# Editing a helical minibinder against GrpE

A tryptophan stood out near one end of the binding site, a mostly helical surface where leucines, valines and a phenylalanine were bordered by polar and charged side chains. The target was Protein GrpE from the Patescibacteria group, and the binder was an 84-residue miniprotein. All structures and binding changes described here came from computational prediction, and none was measured.

Target sequence: MSEEELKDQESQEEPLTEEEPVAFSCESCNEAITGWKRALADYENLKKDLMKERVAIRSAAKEDVAEELIAVLDNFDQAAKFQPSELSKEAETWAMGLMHVRNQLESVMTDLGLSPFGESGDVFDPTRHEAAAERSEDDKPDQTILEVAARGWKLSDKIVRPAKVVINNLN

Starting binder sequence: GDDDDEEDSRTYRTFVGFLRAILSMISSGDDGDDIEEAMEILIRALEDALDDSKSSSSAAYRAWLQVLLQAAKALLRLVEAQSR

Predicted structure:
């Protein structure tokens, strides 16, 4: 914003007086006060606009990073599930170290406001769940979750990733 | 042979310890610039270790280092996003 609120009132008026005699003119003082009041208001409006923009940029960045962190956590969980049945002491040490990092990472994700969801027994909801497979188990209700292949994650109230589930299909 | 496997195990444990220390700094609210610097060091060291491991290290060791590197890179982006 360049300067332009200068010495004139309301932009349409010229100074009405010749300069000099104080007894004839305090209008220059009033015009100066009006000018810097307007400059202060413009500054405050700019500051508010920059703060809103900063908040929006941070929120979008959090969502992008959240998706990446969730994928990393999945890789940790997959590594833990498919370890060989024959583990050397070295491999046991590696698995333990991995689990410690994984647990601390999940704590950081929780501090960001990420929370997991999706449990066996829940009713399937296509707004929150993605059916990865179907099975038929007659002793359980139709269209309920039998198994959670990957938990869903939400950031506050926004779903970042649906839960990947196996549903009961009795048809 | 055996000496190479023991060195890989020590190197892996050092990276795990380093990453855990960084995660603790994040949780305790330490200065973001210090965290970013530490993470950049860890990431470079992991990349160097992966490059060094191509000819002599097991596929499992390399895969686990890649998981640690992926985590470090994602955490760096998190810390950068929080400081802006």
């Amino acid at each position: 914003m360049s300067e332009e609120e200068l010495k004139d009132q309301e932009s349409q008026e010229e100074p009405l007086t010749e300069e000099e005699p104080v007894a004839f003119s305090c209008e220059s003082c009033n015009e100066a006060i009006t000018g810097w009041k307007r400059a202060l208001a413009d500054y405050e409006n700019l500051k508010k606009d920059l703060m809103k923009e900063r908040v929006a940029i941070r929120s979008a960045a959090k969502e992008d990073v959240a998706e990446e962190l969730i994928a990393v956590l999945d890789n940790f969980d997959q590594a833990a599930k498919f370890q060989p049945s024959e583990l050397s002491k070295e491999a046991e040490t590696w698995a333990m170290g991995l689990m410690h990092v994984r647990n601390q990472l999940e704590s950081v994700m929780t501090d960001l406001g990420l929370s997991p969801f999706g449990e066996s027994g829940d009713v399937f909801d296509p707004t929150r769940h993605e059916a990865a497979a179907e099975r038929s188990e007659d002793d359980k209700p139709d269209q309920t979750i039998l198994e959670v292949a990957a938990r869903g994650w939400k950031l506050s109230d926004k779903i970042v990733r649906p839960a990947k589930v196996v549903i009961n299909n009795l048809n | 042979g055996d000496d190479d496997d023991e060195e890989d195990s020590r190197t892996y444990r050092t990276f795990v310890g380093f990453l855990r220390a960084i995660l603790s700094m994040i949780s305790s609210g330490d200065d973001g610039d210090d965290i970013e610097e530490a993470m950049e060091i860890l990431i470079r060291a992991l990349e160097d270790a992966l490059d060094d491991s191509k000819s002599s290290s097991s596929a499992a060791y390399r895969a686990w280092l890649q998981v640690l590197l992926q985590a470090a890179k994602a955490l760096l982006r998190l810390v950068e996003a929080q400081s802006r």

The binder met the target mainly through its first and third helices. At each step, a script edited the best binder so far, called the incumbent, and the variant was compared with it.

## The tryptophan and the Val108 patch

Step 1 made the edit Ala60→Glu in the third helix, where alanine had no steady contact with the target. Computed binding went down, and the starting design remained the incumbent. The variant could not be placed with confidence, so no contacts explained the loss, although a carboxylate may have been a poor neighbor for the target's Trp94.

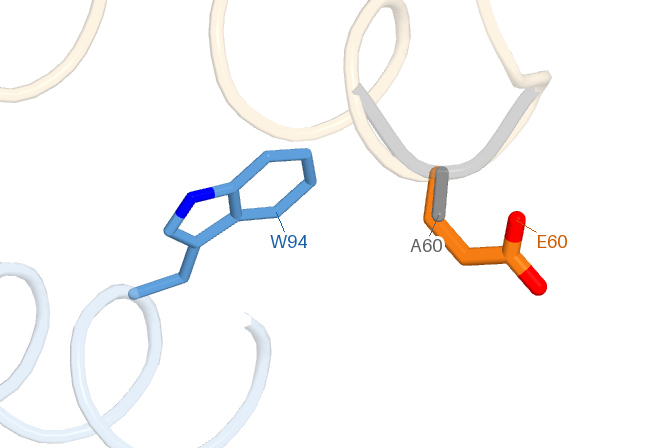
Ala60→Glu near Trp94, with the variant laid onto the earlier pose and the old side chain in gray, the new one in orange and the target in blue. Only one of the repeated predictions is pictured each time, with dashes for its possible hydrogen bonds; the description keeps to bonds found in a majority of the models.

Step 2 paired Leu23→Ile with Arg77→Leu. Leu23, in the first helix, had rested on the target's Gln104 and Val108, while Arg77, in the third, had formed a salt bridge with its Glu68. The pair ranked lower and was dropped. No reliable pose emerged, and either the altered branching or the missing charge could have been responsible.

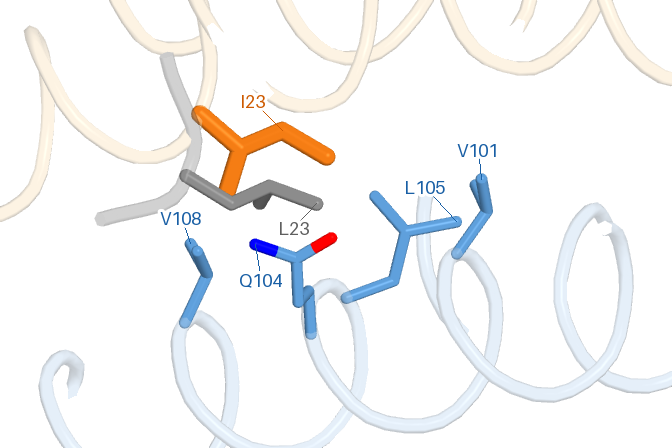
Leu23→Ile with target residues Val101, Gln104, Leu105 and Val108.

Step 3 introduced Ser27→Arg in the first helix, where serine had only grazed the target's Val108 and Asp111. The predicted gain was large, and the variant became the incumbent. Arg27 lay against the target's Ser107 and Val108 and made a salt bridge with Asp111. Its length probably let it cover nonpolar surface while reaching the acid.

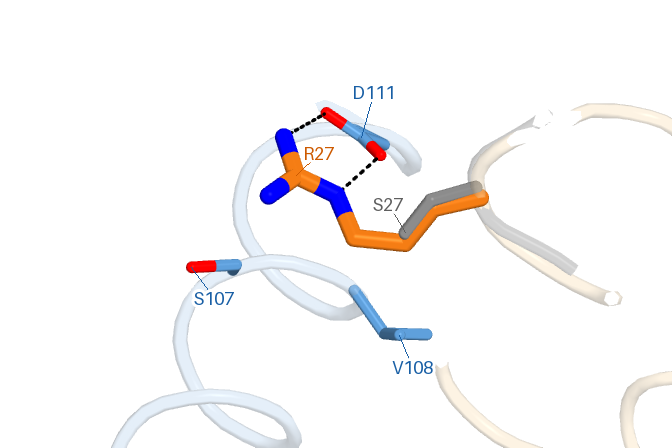
Ser27→Arg with target residues Ser107, Val108 and Asp111.

Step 4 tested Leu23→Phe, again replacing the leucine that met the target's Gln104 and Val108. The edit was computed to be strongly unfavorable and was discarded. The pose became uncertain, possibly because the rigid ring was too bulky for this space.

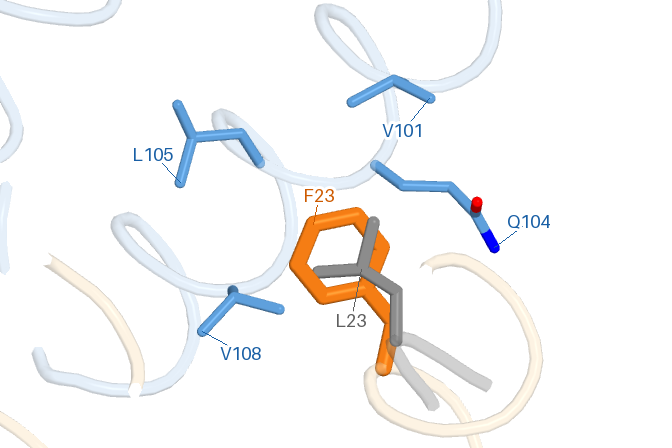
Leu23→Phe with target residues Val101, Gln104, Leu105 and Val108.

In step 5, Tyr61→His changed a third-helix ring that had packed against the target's Trp94. The variant ranked far lower, so tyrosine stayed. His61 held no steady contact, suggesting that the smaller, more polar ring could not cover the indole as tyrosine had.

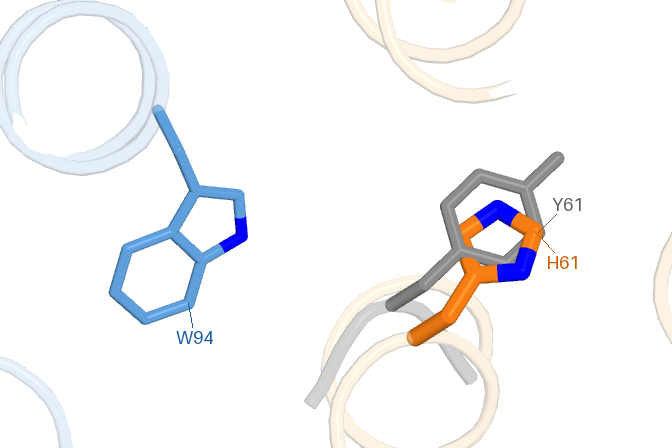
Tyr61→His with the target's Trp94.

Step 6 made Arg27→Leu, replacing the arginine that touched the target's Ser107 and Val108 and paired with Asp111. Computed binding fell, and arginine was retained. Leucine preserved the packing but not the salt bridge, which implied that the charge pair contributed in this version of the binder.

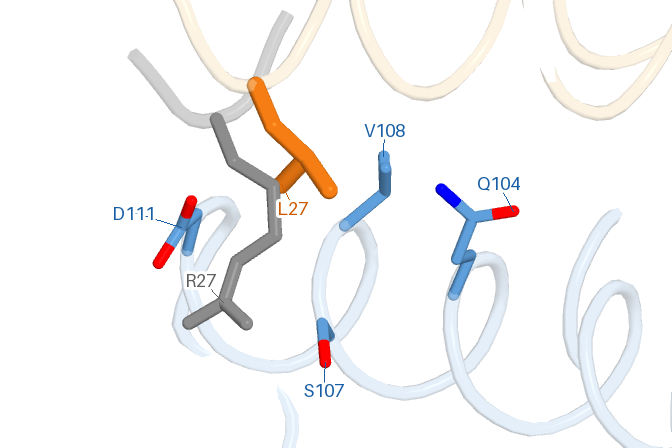
Arg27→Leu with target residues Gln104, Ser107, Val108 and Asp111.

## Around Trp94 and along the first helix

Step 7 combined Ala60→Met and Trp64→Ser in the third helix. Ala60 had lacked a steady partner, whereas the binder's Trp64 had leaned on the target's Trp94. The pair was computed to be favorable and formed the new incumbent. Met60 now met Trp94 and Ser64 touched the target's Leu98, although the binder's Ser9 lost its hydrogen bond to Trp94. A flexible methionine may have fitted the indole better once the bulky neighbor was gone, but neither edit was tested alone.

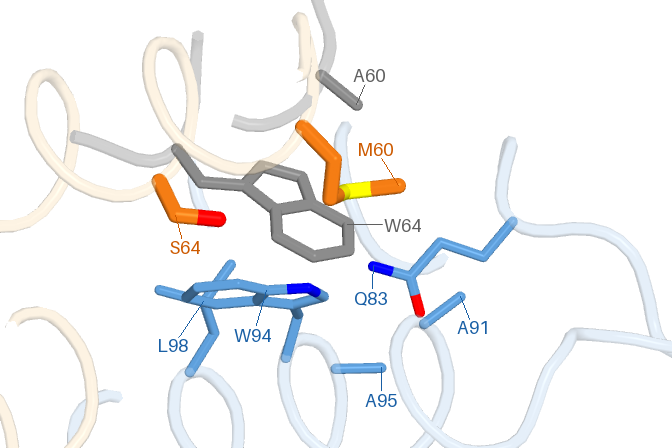
Trp64→Ser and Ala60→Met with target residues Gln83, Ala91, Trp94, Ala95 and Leu98.

Step 8 tried Ser9→Asn at a first-helix position that by then only brushed the target's Trp94. The ranking was essentially unchanged, and the edit was not kept. Asn9 packed against Trp94 and the binder's Val67 gained contact with the target's Leu98, but these additions apparently counted for little.

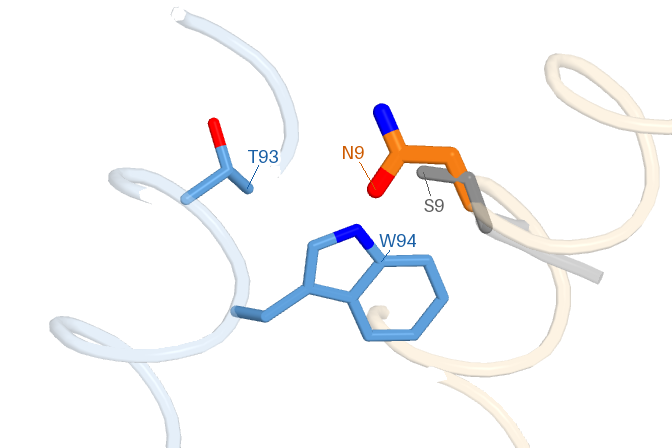
Ser9→Asn with target residues Thr93 and Trp94.

Step 9 made Leu23→Thr, where leucine now contacted the target's Gln104, Leu105 and Val108. A large predicted loss followed, and the incumbent stood. Thr23 only skimmed the target's Val108 and Asp111, and contacts shifted along the helix: the binder's Val16 and Leu19 left the target's Gly97 and Val101, while its Asp8 met Trp94 and its Tyr12 traded a backbone hydrogen bond for new packing. Together with the phenylalanine result, this suggested that leucine's size and nonpolar shape helped seat the helix.

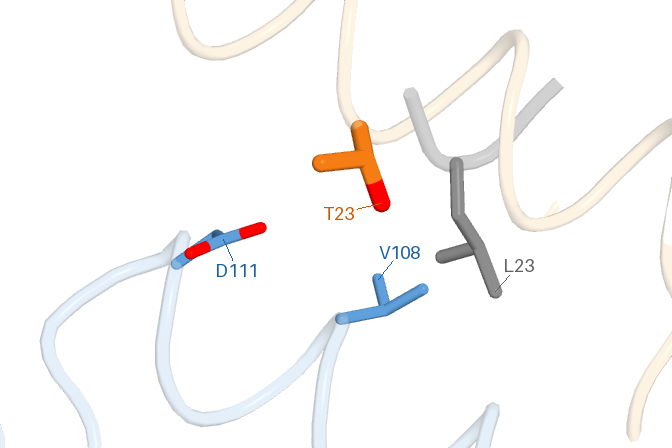
Leu23→Thr with target residues Val108 and Asp111, the old binder laid onto the new pose.

## The third helix

Step 10 joined Ala71→Leu to Gln82→Lys. Ala71 had sat against the target's Phe76, and Gln82 had made only glancing contact with its Leu112. Computed binding went down, and neither edit was carried forward. Leu71 reached the target's Val72, Phe76 and Leu105, while Lys82 found no steady partner. The binder's Leu19, Leu23 and Ile26 lost contacts with the target's Val101, Leu105 and Val108, respectively. The added bulk may have pushed the first helix away, though the lysine's part could not be separated.

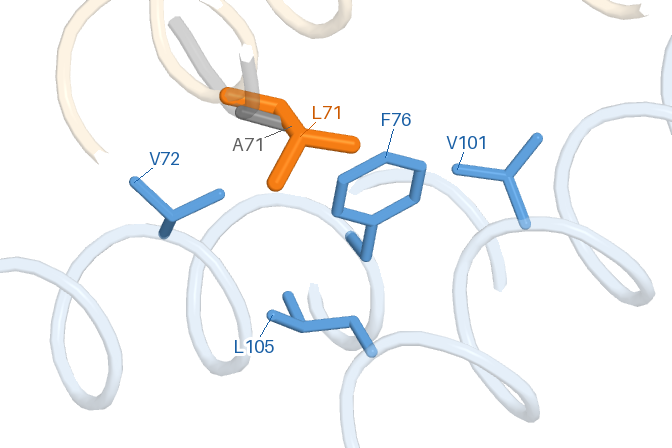
Ala71→Leu with target residues Val72, Phe76, Val101 and Leu105.

In step 11, Arg77→Lys replaced the salt-bridge partner of the target's Glu68. The variant ranked about level with the incumbent, which was kept. Lysine reproduced both the packing and the salt bridge, so either long, positive side chain seemed adequate.

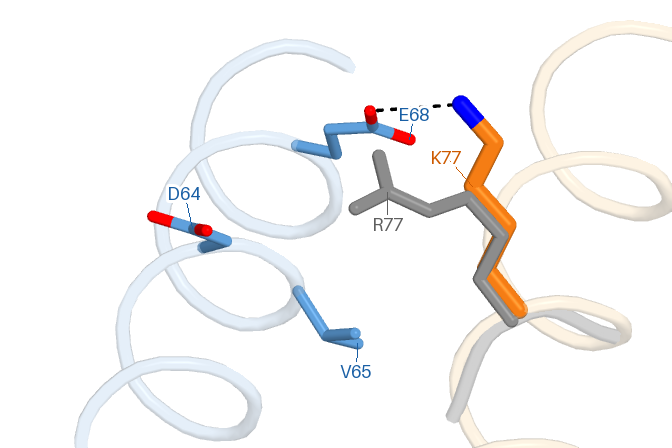
Arg77→Lys with target residues Asp64, Val65 and Glu68.

Step 12 made Val67→Leu, enlarging a residue that had touched the target's Phe76. This gave a predicted gain, and the variant took over as incumbent. Leu67 retained Phe76 and also reached the target's Asn75 and Leu98. The longer side chain probably filled spare room between the two target helices.

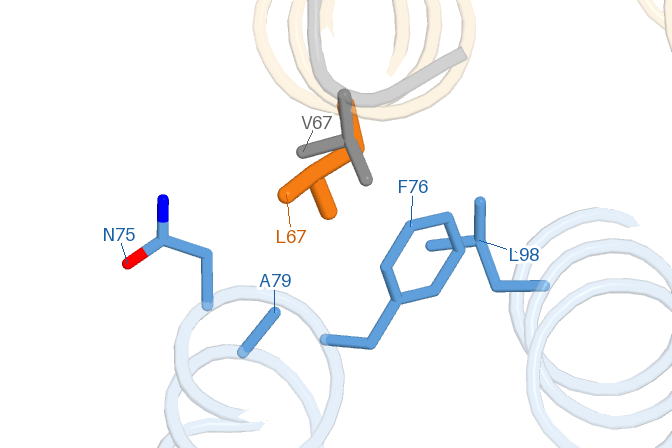
Val67→Leu with target residues Asn75, Phe76, Ala79 and Leu98.

Step 13 coupled Arg13→Ser in the first helix with Leu78→Asn in the third. Arg13 had no steady target contact, while Leu78 had nestled against the target's Val65 and Leu112. The variant ranked far lower and was set aside. It yielded no trustworthy pose. Placing a polar amide against those hydrophobic residues was the likelier cause, but that edit was not isolated.

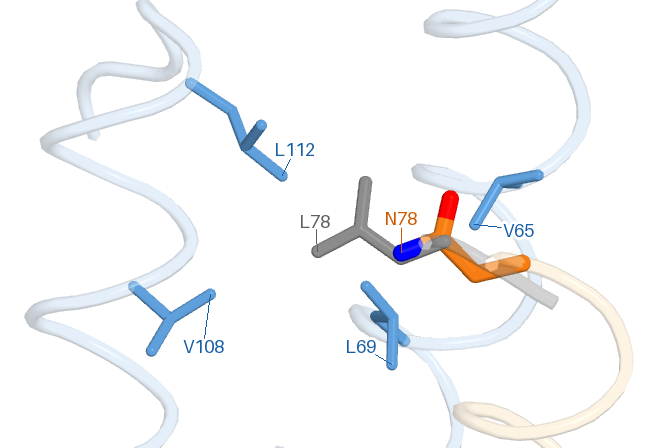
Leu78→Asn with target residues Val65, Leu69, Val108 and Leu112.

## Polar contacts of the first helix

Step 14 combined Tyr12→Phe with Arg27→Ser. Tyr12 had packed on the target's Trp94 and Gly97 and hydrogen-bonded to the backbone of Trp94 and Leu98. Arg27 had covered the target's Ser107 and Val108 and paired with Asp111. Computed binding held about steady, and the incumbent was unchanged.

Phe12 lay against Trp94 and Leu98 without the hydrogen bonds, and Ser27 only grazed Val108 and Asp111. Elsewhere, the binder's Ser24 gained a hydrogen bond to the target's Gln104, its Arg77 touched Val65, and its Asp5 was no longer close to Glu90. These changes may have offset the missing salt bridge, or the improved third helix may have made it less important than in step 3.

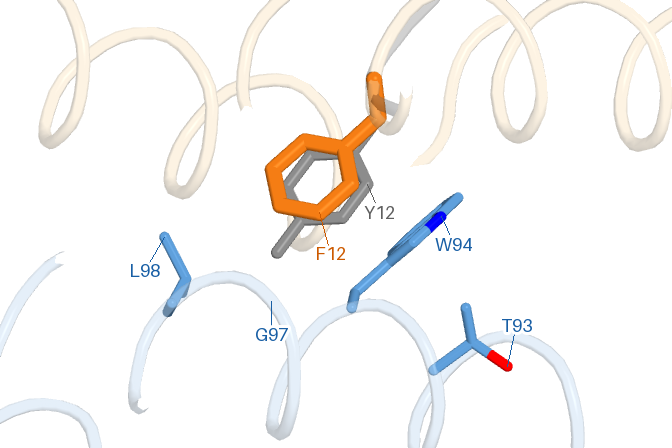
Tyr12→Phe with target residues Thr93, Trp94, Gly97 and Leu98.

Step 15 brought together Asp5→Glu and Ser9→Asn. Asp5 had sat near the like charge of the target's Glu90, and Ser9 had scarcely met its Trp94. The pair was computed to be neutral and was not adopted. Glu5 touched Glu90 with the like charges still close, and Asn9 again met Trp94, suggesting that packing at this edge mattered little.

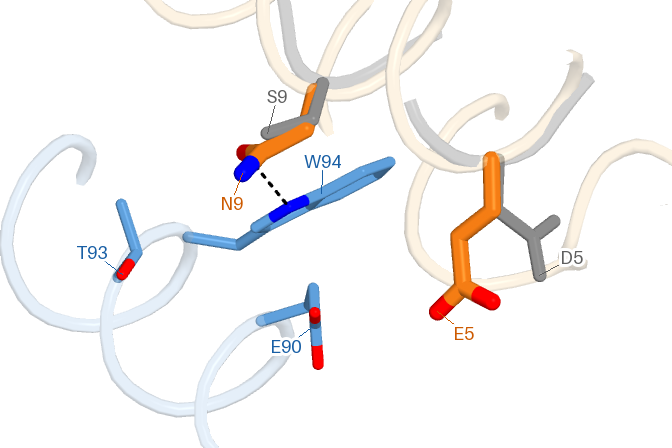
Asp5→Glu and Ser9→Asn with target residues Glu90, Thr93 and Trp94.

Step 16 tested Arg20→Met. The arginine had lain along the target's His100 and Gln104 and hydrogen-bonded to the latter. There was no clear predicted change, so arginine stayed. Met20 packed against His100, Val101 and Gln104 without hydrogen bonds, while the binder's Tyr12 and Arg84 lost contacts with the target's Gly97 and Arg58, respectively. Nonpolar packing may have made up for the polar interactions.

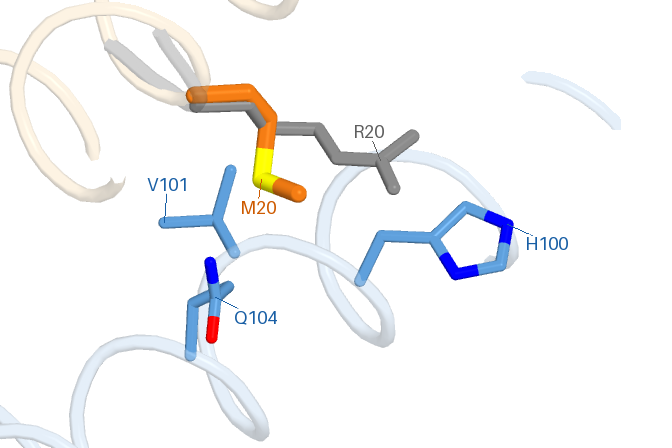
Arg20→Met with target residues His100, Val101 and Gln104.

Step 17 made Asp5→Ala, removing the negative charge beside the target's Glu90. The variant ranked about the same and was not kept. Ala5 hardly reached Glu90, and the original repulsion had probably been weak, as is common for charges exposed to water.

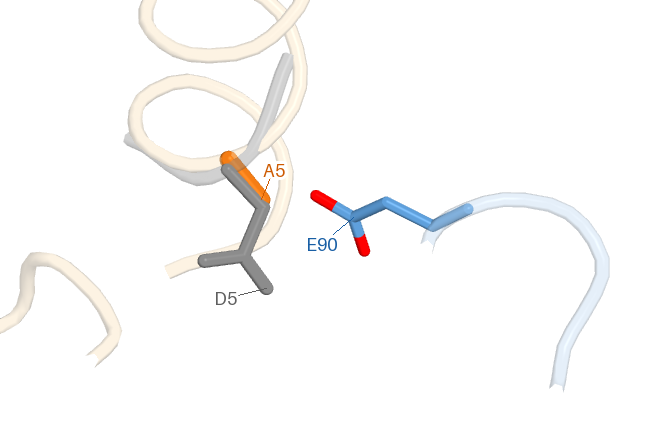
Asp5→Ala with the target's Glu90.

## What the target favored

The best design was the incumbent from step 12, carrying Ser27→Arg, Ala60→Met, Trp64→Ser and Val67→Leu. It ranked far higher than the starting binder, and its interface was predicted with confidence.

Final binder sequence: GDDDDEEDSRTYRTFVGFLRAILSMIRSGDDGDDIEEAMEILIRALEDALDDSKSSSSAMYRASLQLLLQAAKALLRLVEAQSR

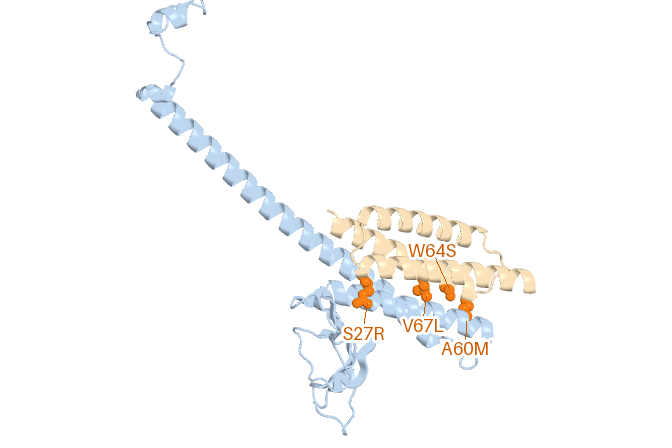
The whole final complex, with the target in pale blue, the binder in pale orange and the side chains that differ from the start as orange spheres.

The predictions favored well-fitted hydrophobic side chains along the target's helices. On the binder, these were leucine at position 23 near the target's Gln104, leucine at 67 between Phe76 and Leu98, and probably leucine at 78 against Val65 and Leu112. The target's Trp94 was best served by tyrosine at binder position 61 and by methionine at 60 combined with serine at 64.

At the acidic borders, the predictions favored arginine at binder position 27 opposite the target's Asp111, although serine with Phe12 later did about as well. Either arginine or lysine suited position 77 opposite the target's Glu68. Binder positions 5, 9 and 20 tolerated the replacements tried.

The predictions argued against phenylalanine or threonine at 23, glutamate at 60, histidine at 61 and leucine in place of Arg27. On the weaker evidence of paired edits, they also discouraged extra bulk at 71, a polar residue at 78, and isoleucine at 23 combined with loss of the charge at 77.